Engineer: The target is a PucR C-terminal helix-turn-helix domain-containing protein from Actinomycetes, possibly just one domain of it. The binder is a nanobody, numbered sequentially along its chain.

Target: MAAQDERRDAQLLATLRAWLGSGFSVAQTAKALTVHVNTVGQRLARIEKLTARDLRLANTRLDLQLALHVWDILQVQTP

Starting nanobody: DVQLVESGGGLVQPGGSLRLSCAASESISVLDPMAWYRQGPGEQRELVAVIELLFLRRYADSVKGRFTISRDNAKNMVYLLMSNLRPEDTAVYYCNRPNGGPWGQGTQVTVSS

Predicted starting complex, target first:
Amino acid sequence: MAAQDERRDAQLLATLRAWLGSGFSVAQTAKALTVHVNTVGQRLARIEKLTARDLRLANTRLDLQLALHVWDILQVQTP
Amino acid sequence: DVQLVESGGGLVQPGGSLRLSCAASESISVLDPMAWYRQGPGEQRELVAVIELLFLRRYADSVKGRFTISRDNAKNMVYLLMSNLRPEDTAVYYCNRPNGGPWGQGTQVTVSS
């Protein structure tokens, strides 16, 4: 149960990174992840539902890029 | 402006479980990370778990595999499910946004045989 959720979440993150990094190209994202374009579409739709944001909007795309930058610099380890 | 109230702490035996809750006074965007911290006696406050976008989760190594952070955005709630608790998990637990505002009162978790 938790392992399936973790795998799904990791797939969502990988898809979001590739989509943002490819200039918002579903085709390039599918190629980079070695999945069908329909799978990328389903994962992006899930991200839209989770964030309640429209991924077609430039502001949303910028907000998601910034959110991932913040995520990458957050530290959870302490001395 | 956003008030965060922690609850769900208590006294529990080693190996036990607790679920902590964090109630927010207003909606917080899922784009903002939410986190649980803890502070043990004589220790500095440390980051324990963080969640962003409802699906990105990261944990301190000391709690990985035992704790689960989650968020119910519709209810303005953040949770920390703690399993297989150890005496070293004894601390006051706080929720906040990373680089966020003032700390709340926290909720005491005491793991003792």
């Amino acid at each position: 149960m938790a392992a399936q959720d973790e795998r799904r979440d990791a797939q969502l993150l990988a898809t979001l990174r590739a989509w943002l990094g490819s200039g918002f190209s579903v085709a390039q994202t599918a190629k980079a992840l070695t999945v069908h374009v329909n799978t990328v579409g389903q994962r992006l739709a899930r991200i839209e539902k989770l964030t309640a944001r429209d991924l077609r909007l430039a502001n949303t795309r910028l907000d998601l890029q910034l959110a991932l930058h913040v995520w990458d610099i957050l530290q959870v380890q302490t001395p | 402006d956003v008030q965060l109230v922690e609850s769900g702490g208590g006294l529990v035996q080693p190996g036990g479980s607790l679920r902590l809750s964090c109630a927010a006074s207003e909606s917080i965007s899922v784009l903002d990370p939410m986190a649980w911290y803890r502070q043990g006696p004589g220790e500095q406050r440390e980051l324990v778990a963080v969640i962003e976008l409802l699906f990105l989760r990261r944990y301190a190594d000391s709690v990985k595999g035992r704790f689960t952070i989650s968020r119910d955005n519709a209810k303005n709630m953040v949770y920390l499910l703690m399993s297989n608790l150890r005496p070293e998990d004894t601390a006051v637990y706080y929720c906040n946004r990373p680089n966020g505002g003032p700390w709340g009162q926290g909720t005491q978790v005491t793991v003792s045989s």

What is the site like?

Analyst: It is a largely hydrophobic helical surface, including target Leu12, Leu13, Ile47, Leu50, Leu64, Ala67 and Trp71, with charges at Asp9, Arg53 and Asp63. All structures and binding effects here are computed, not measured.

Engineer: In CDR2, binder Glu52 rests against target Ala67 and Trp71. Would you expect Glu52His to help engagement?

Analyst: Yes, it should help, and it joins the parent sequence. Histidine keeps those contacts and hydrogen-bonds to the Ala67 backbone. Removing a negative charge from nonpolar surroundings may be the main benefit.

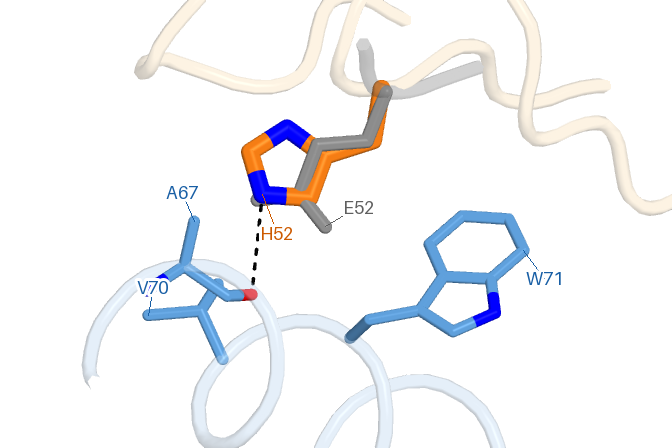
Glu52His beside target Ala67, Val70 and Trp71, with the old side chain gray, the new one orange and target residues blue. Throughout, dashed lines are the polar contacts of just the one model drawn; the text counts only contacts that most of the models share.

Engineer: In CDR1, binder Leu31 touches target Asp63. What does Leu31Arg do to complex formation?

Analyst: It is predicted to be strongly disfavoured. Arginine forms a salt bridge with Asp63 but also approaches target Arg53, and that repulsion probably outweighs the pairing.

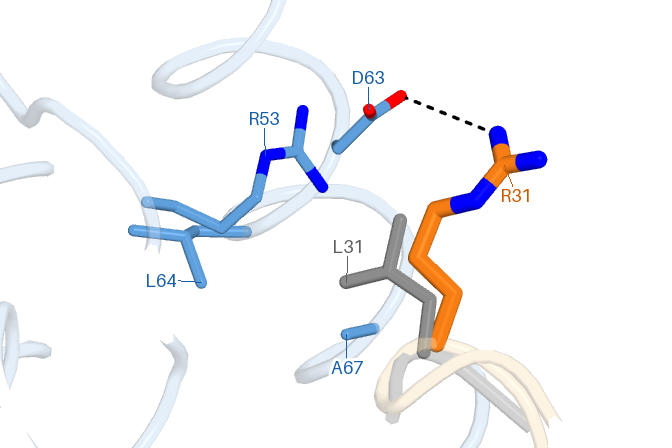
Leu31Arg with target Arg53, Asp63, Leu64 and Ala67.

Engineer: Binder Pro33, also in CDR1, lies against target Val70 and Leu74. Is Pro33Asn a gain-of-affinity replacement?

Analyst: No, predicted affinity falls sharply. Asparagine only grazes Val70, Trp71 and Leu74. A polar amide likely makes a poor substitute for a rigid, nonpolar ring on this patch.

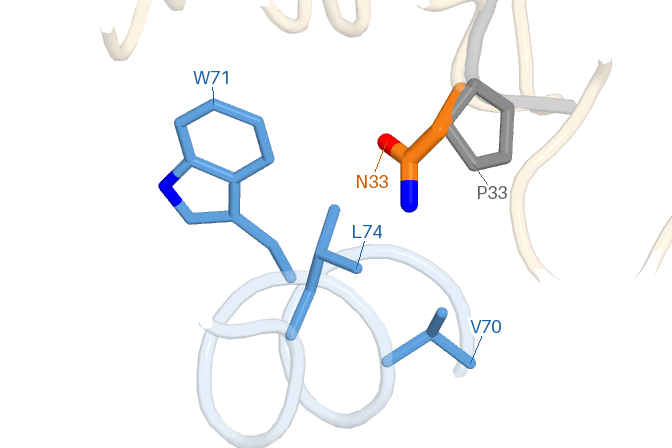
Pro33Asn with target Val70, Trp71 and Leu74.

Engineer: Binder Leu53 in CDR2 sits on target Leu64 and Ala67. True or false: Leu53Lys would boost affinity.

Analyst: False; computed affinity drops steeply. The nanobody has no reliable placement, so there are no new contacts to interpret. Burying a charge among hydrophobic residues is a plausible cause.

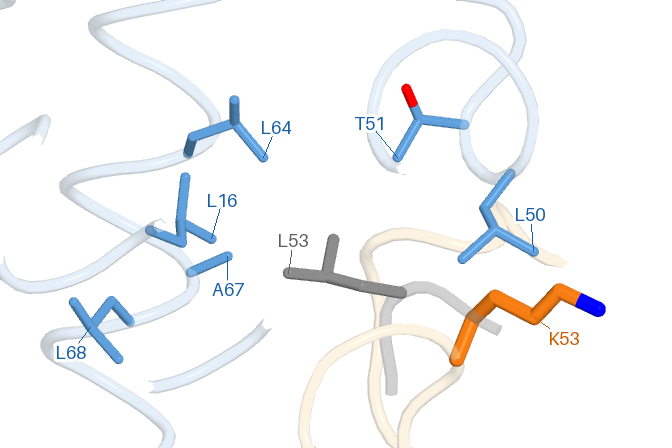
Leu53Lys with target Leu50, Thr51, Leu64 and Ala67.

Engineer: Back to binder Leu31, against target Asp63. Is Leu31Tyr something I'd regret ordering?

Analyst: No, predicted binding improves, so the parent sequence now carries Tyr31 and His52. Tyrosine contacts target Arg53, Asp63 and Leu64 and hydrogen-bonds to Arg53. A neutral ring with a polar tip seems to suit these mixed charges, even though binder Arg58 now comes near the like-charged target Arg17.

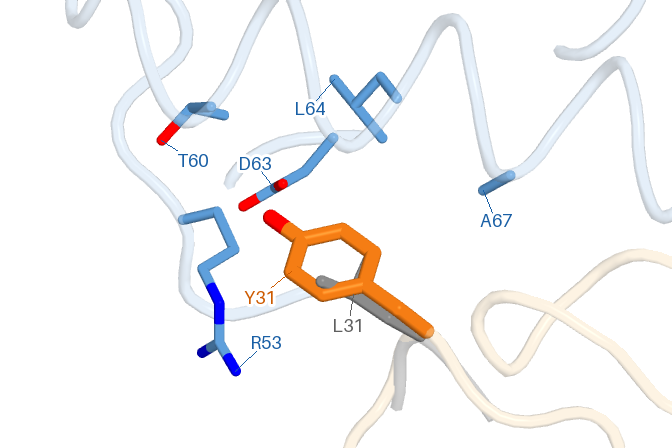
Leu31Tyr with target Arg53, Asp63 and Leu64.

Engineer: Binder Tyr59 in CDR2 just brushes target Val76. True or false: with Tyr59His, the nanobody no longer binds as well as the parent sequence.

Analyst: False; it is predicted to bind about as well, and Tyr59 stays. Histidine makes no lasting contact with the target, which suggests this peripheral position contributes little.

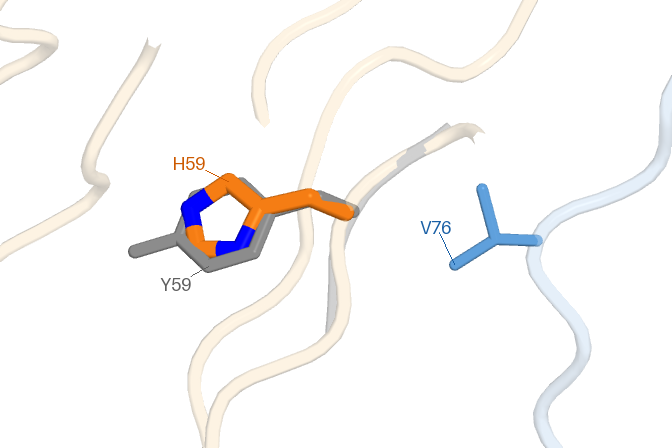
Tyr59His with target Val76.

Engineer: Would you expect Leu53Tyr to help, where the binder's leucine meets target Leu64 and Ala67?

Analyst: No, it should hinder engagement severely. As with lysine, no dependable bound arrangement emerges. The space may demand a compact, nonpolar side chain, though the contacts can't confirm that.

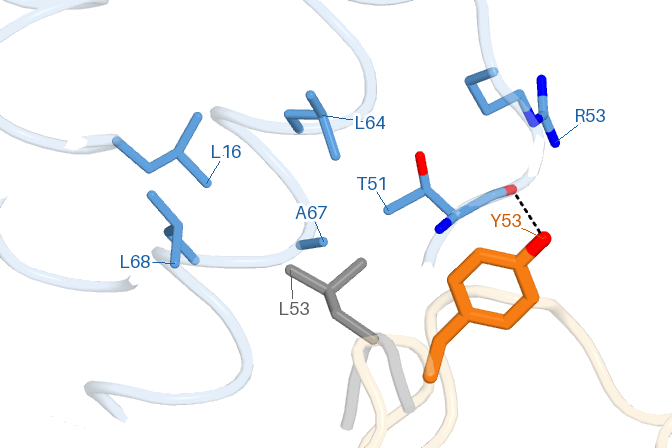
Leu53Tyr with target Leu16, Leu64, Ala67 and Leu68.

Engineer: Binder Leu56 in CDR2 contacts target Leu13 and Trp71. What is the forecast for Leu56Phe?

Analyst: Complex formation is predicted to be heavily disfavoured. Phenylalanine keeps both partners and also reaches target Leu16 and Leu68, so the contacts alone don't explain the loss. The larger ring may crowd the site.

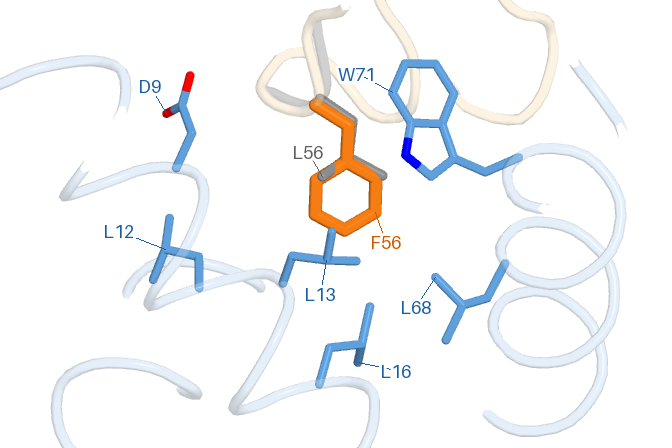
Leu56Phe with target Leu13, Leu16, Leu68 and Trp71.

Engineer: Binder His52 touches target Trp71 and Ala67, hydrogen-bonding to the alanine's backbone. Does His52Leu gain affinity?

Analyst: No, modelled affinity is essentially unchanged, so His52 remains. Leucine keeps the packing without the hydrogen bond, while neighbouring contacts shuffle: binder Leu53, for example, trades target Ala67 for Thr51. That suggests the earlier gain owes more to losing glutamate than to the bond.

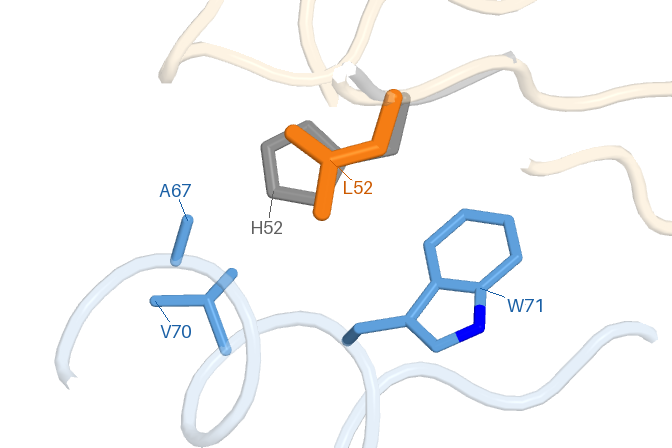
His52Leu with target Ala67, Val70 and Trp71.

Engineer: Binder Phe55 in CDR2 nestles against target Leu12, Ile47 and Leu50. True or false: Phe55Tyr would raise affinity.

Analyst: False; predicted affinity goes far down. Tyrosine holds only Leu50, while binder Leu54 takes up contact with Ile47 and Leu50. The hydroxyl probably fits badly in this nonpolar pocket and displaces the ring.

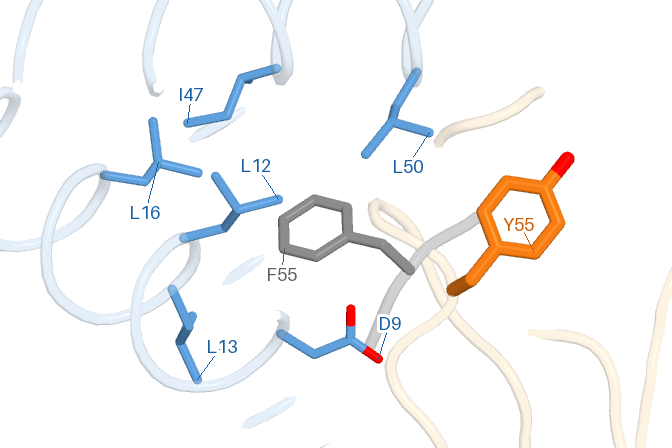
Phe55Tyr with target Leu12, Ile47 and Leu50.

Engineer: Next door, binder Leu54 makes only glancing contact with target Leu50. Would I regret ordering Leu54Pro?

Analyst: Not really; computed binding is about the same, and the parent sequence stands. Proline settles against Leu50 and binder Phe55 reaches target Leu16, but binder Tyr31 loses target Leu64. Such small gains and losses may cancel.

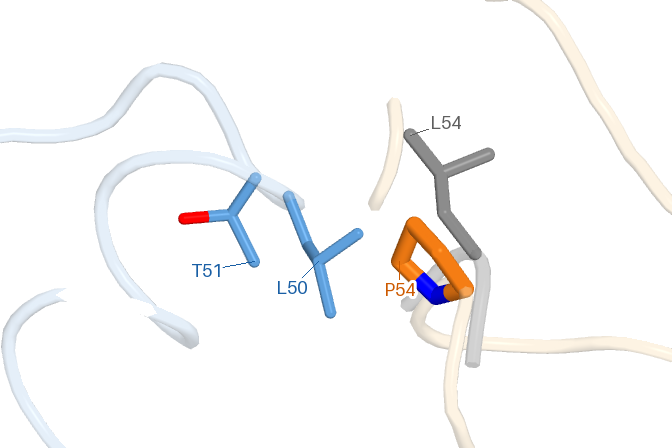
Leu54Pro with target Leu50 and Thr51.

Engineer: Return to binder Phe55, on target Leu12, Ile47 and Leu50. True or false: Phe55Leu leaves binding weaker than the parent sequence's.

Analyst: True, it is predicted to bind much less well. Leucine retains Leu12 and Leu50 but misses Ile47. It is hydrophobic, yet apparently too small to fill the pocket.

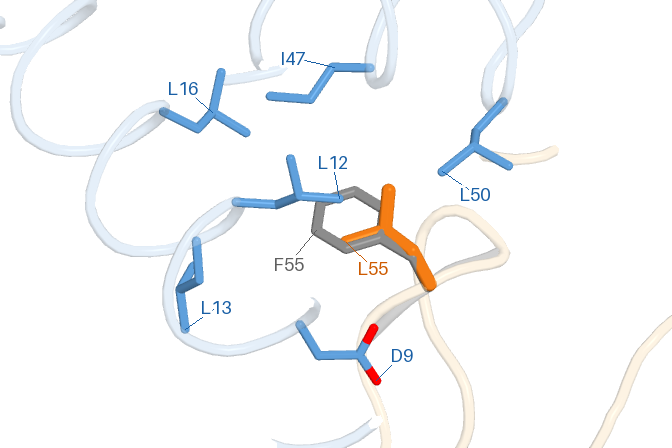
Phe55Leu with target Leu12, Ile47 and Leu50.

Engineer: Binder Tyr31 touches target Arg53, Asp63 and Leu64, with a hydrogen bond to Arg53. Would you expect Tyr31Trp to help?

Analyst: No, it should hinder engagement. Tryptophan adds contact with target Thr51 and Ala67 and bonds to the Thr51 backbone instead of Arg53. But binder His52 loses its hydrogen bond, binder Leu53 leaves target Leu64, and binder Pro33 leaves target Val70. The bulkier ring seems to unsettle its neighbours.

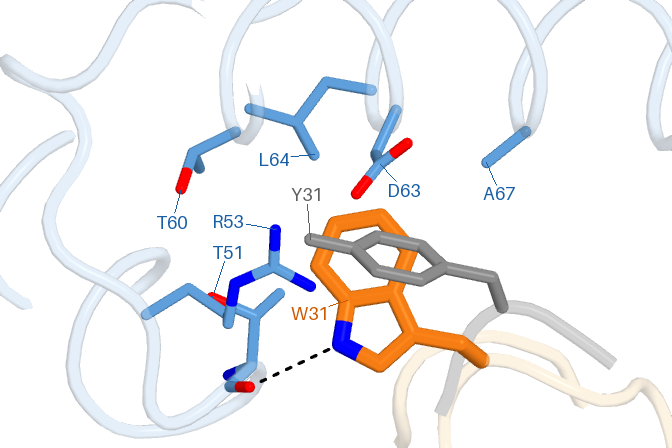
Tyr31Trp with target Thr51, Arg53, Asp63, Leu64 and Ala67.

Engineer: Starting again from binder Tyr31, on target Arg53, Asp63 and Leu64, predict the outcome of Tyr31Glu.

Analyst: Complex formation is predicted to suffer badly. Glutamate forms a salt bridge with Arg53 and touches target Ala67, but sits near Asp63 and gives up Leu64. This mirrors arginine: either charge attracts one target neighbour and presumably repels the other.

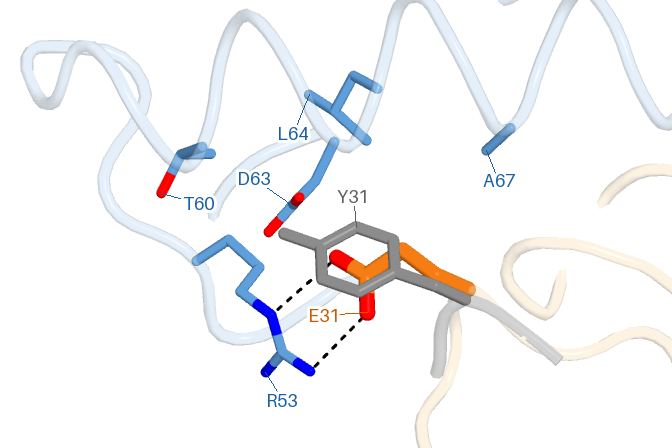
Tyr31Glu with target Arg53, Asp63, Leu64 and Ala67.

Engineer: Is Phe55Ile a gain-of-affinity replacement, where the binder's ring meets target Leu12, Ile47 and Leu50?

Analyst: No, modelled affinity is greatly reduced. Isoleucine keeps Leu12 and Leu50 but loses Ile47, a contact that tyrosine and leucine also lack. Spanning this pocket seems to take a fully nonpolar ring.

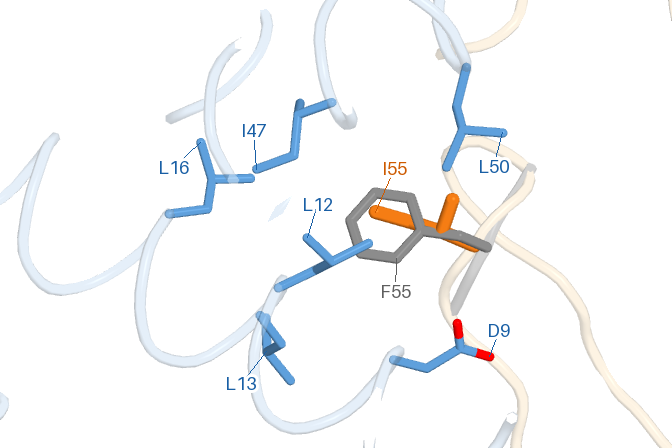
Phe55Ile with target Leu12, Ile47 and Leu50.

Engineer: Binder Leu56 lies against target Leu13 and Trp71. True or false: Leu56His would boost affinity.

Analyst: False; expected affinity plunges. Histidine keeps only Trp71, and nearby contacts shift, with binder Phe55 losing target Leu12 and binder Leu53 losing target Ala67. Taken with phenylalanine, this suggests a flat ring fits poorly here, and histidine's polarity may add to the cost.

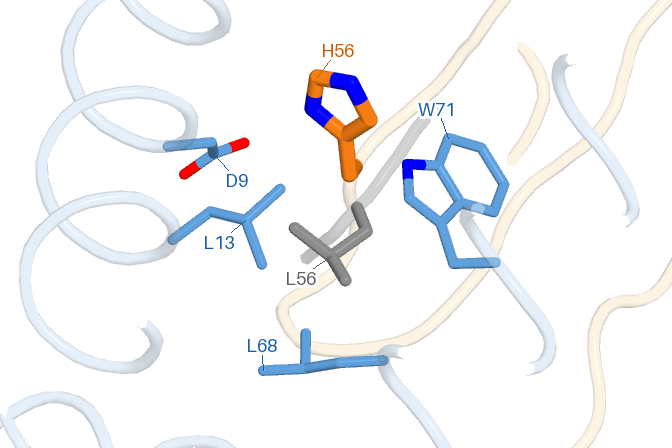
Leu56His with target Leu13, Leu68 and Trp71.

Engineer: Binder Leu54 still only skims target Leu50. Is Leu54Asn an order I'd regret?

Analyst: No, predicted binding improves, and Asn54 enters the parent sequence. Asparagine hydrogen-bonds to the Leu50 backbone. Neither leucine nor proline offers a side-chain donor, so that bond is the likely source of the gain.

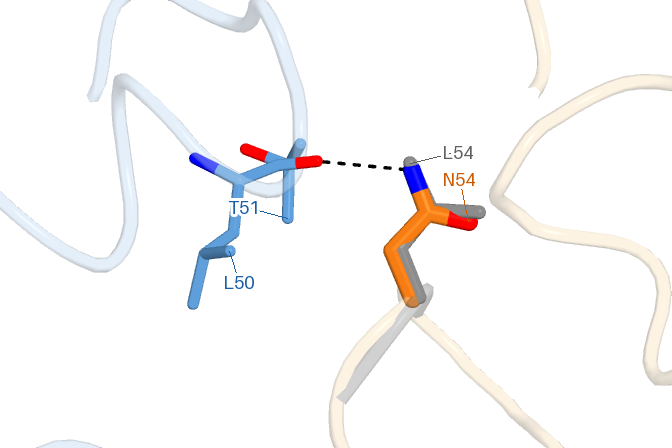
Leu54Asn with target Leu50 and Thr51.

Engineer: Which design comes out best overall?

Analyst: The one carrying Leu31Tyr/Glu52His/Leu54Asn. It is predicted to bind far better than the starting nanobody, with a confidently modelled interface.

Final nanobody: DVQLVESGGGLVQPGGSLRLSCAASESISVYDPMAWYRQGPGEQRELVAVIHLNFLRRYADSVKGRFTISRDNAKNMVYLLMSNLRPEDTAVYYCNRPNGGPWGQGTQVTVSS

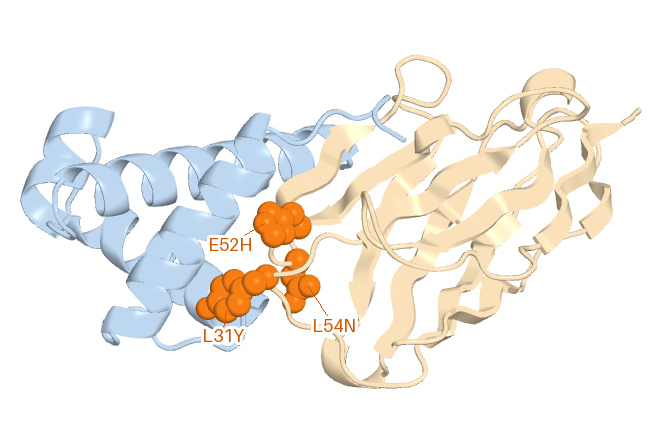
The final complex, with the target pale blue, the binder pale orange and side chains that differ from the start as orange spheres.

Engineer: So what does this target want from a binder?

Analyst: The predictions favour a closely fitted hydrophobic core. That means binder Leu53 on target Leu64 and Ala67, Phe55 among target Leu12, Leu13, Ile47 and Leu50, Leu56 on target Leu13 and Trp71, and Pro33 on target Val70 and Leu74.

Around that core, they favour uncharged side chains: tyrosine at binder position 31, histidine or leucine at 52, and asparagine at 54 to reach the target backbone. Binder Arg57 pairs with target Asp9, and binder Arg58 hydrogen-bonds to the backbone of target Trp71 and Leu74, though no step tests either.

The predictions argue against either charge or tryptophan at 31, asparagine at 33, lysine or tyrosine at 53, a hydroxyl or smaller aliphatic side chain at 55, and rings at 56. An added contact or salt bridge is worth little here if it brings like charges together or disturbs the surrounding fit.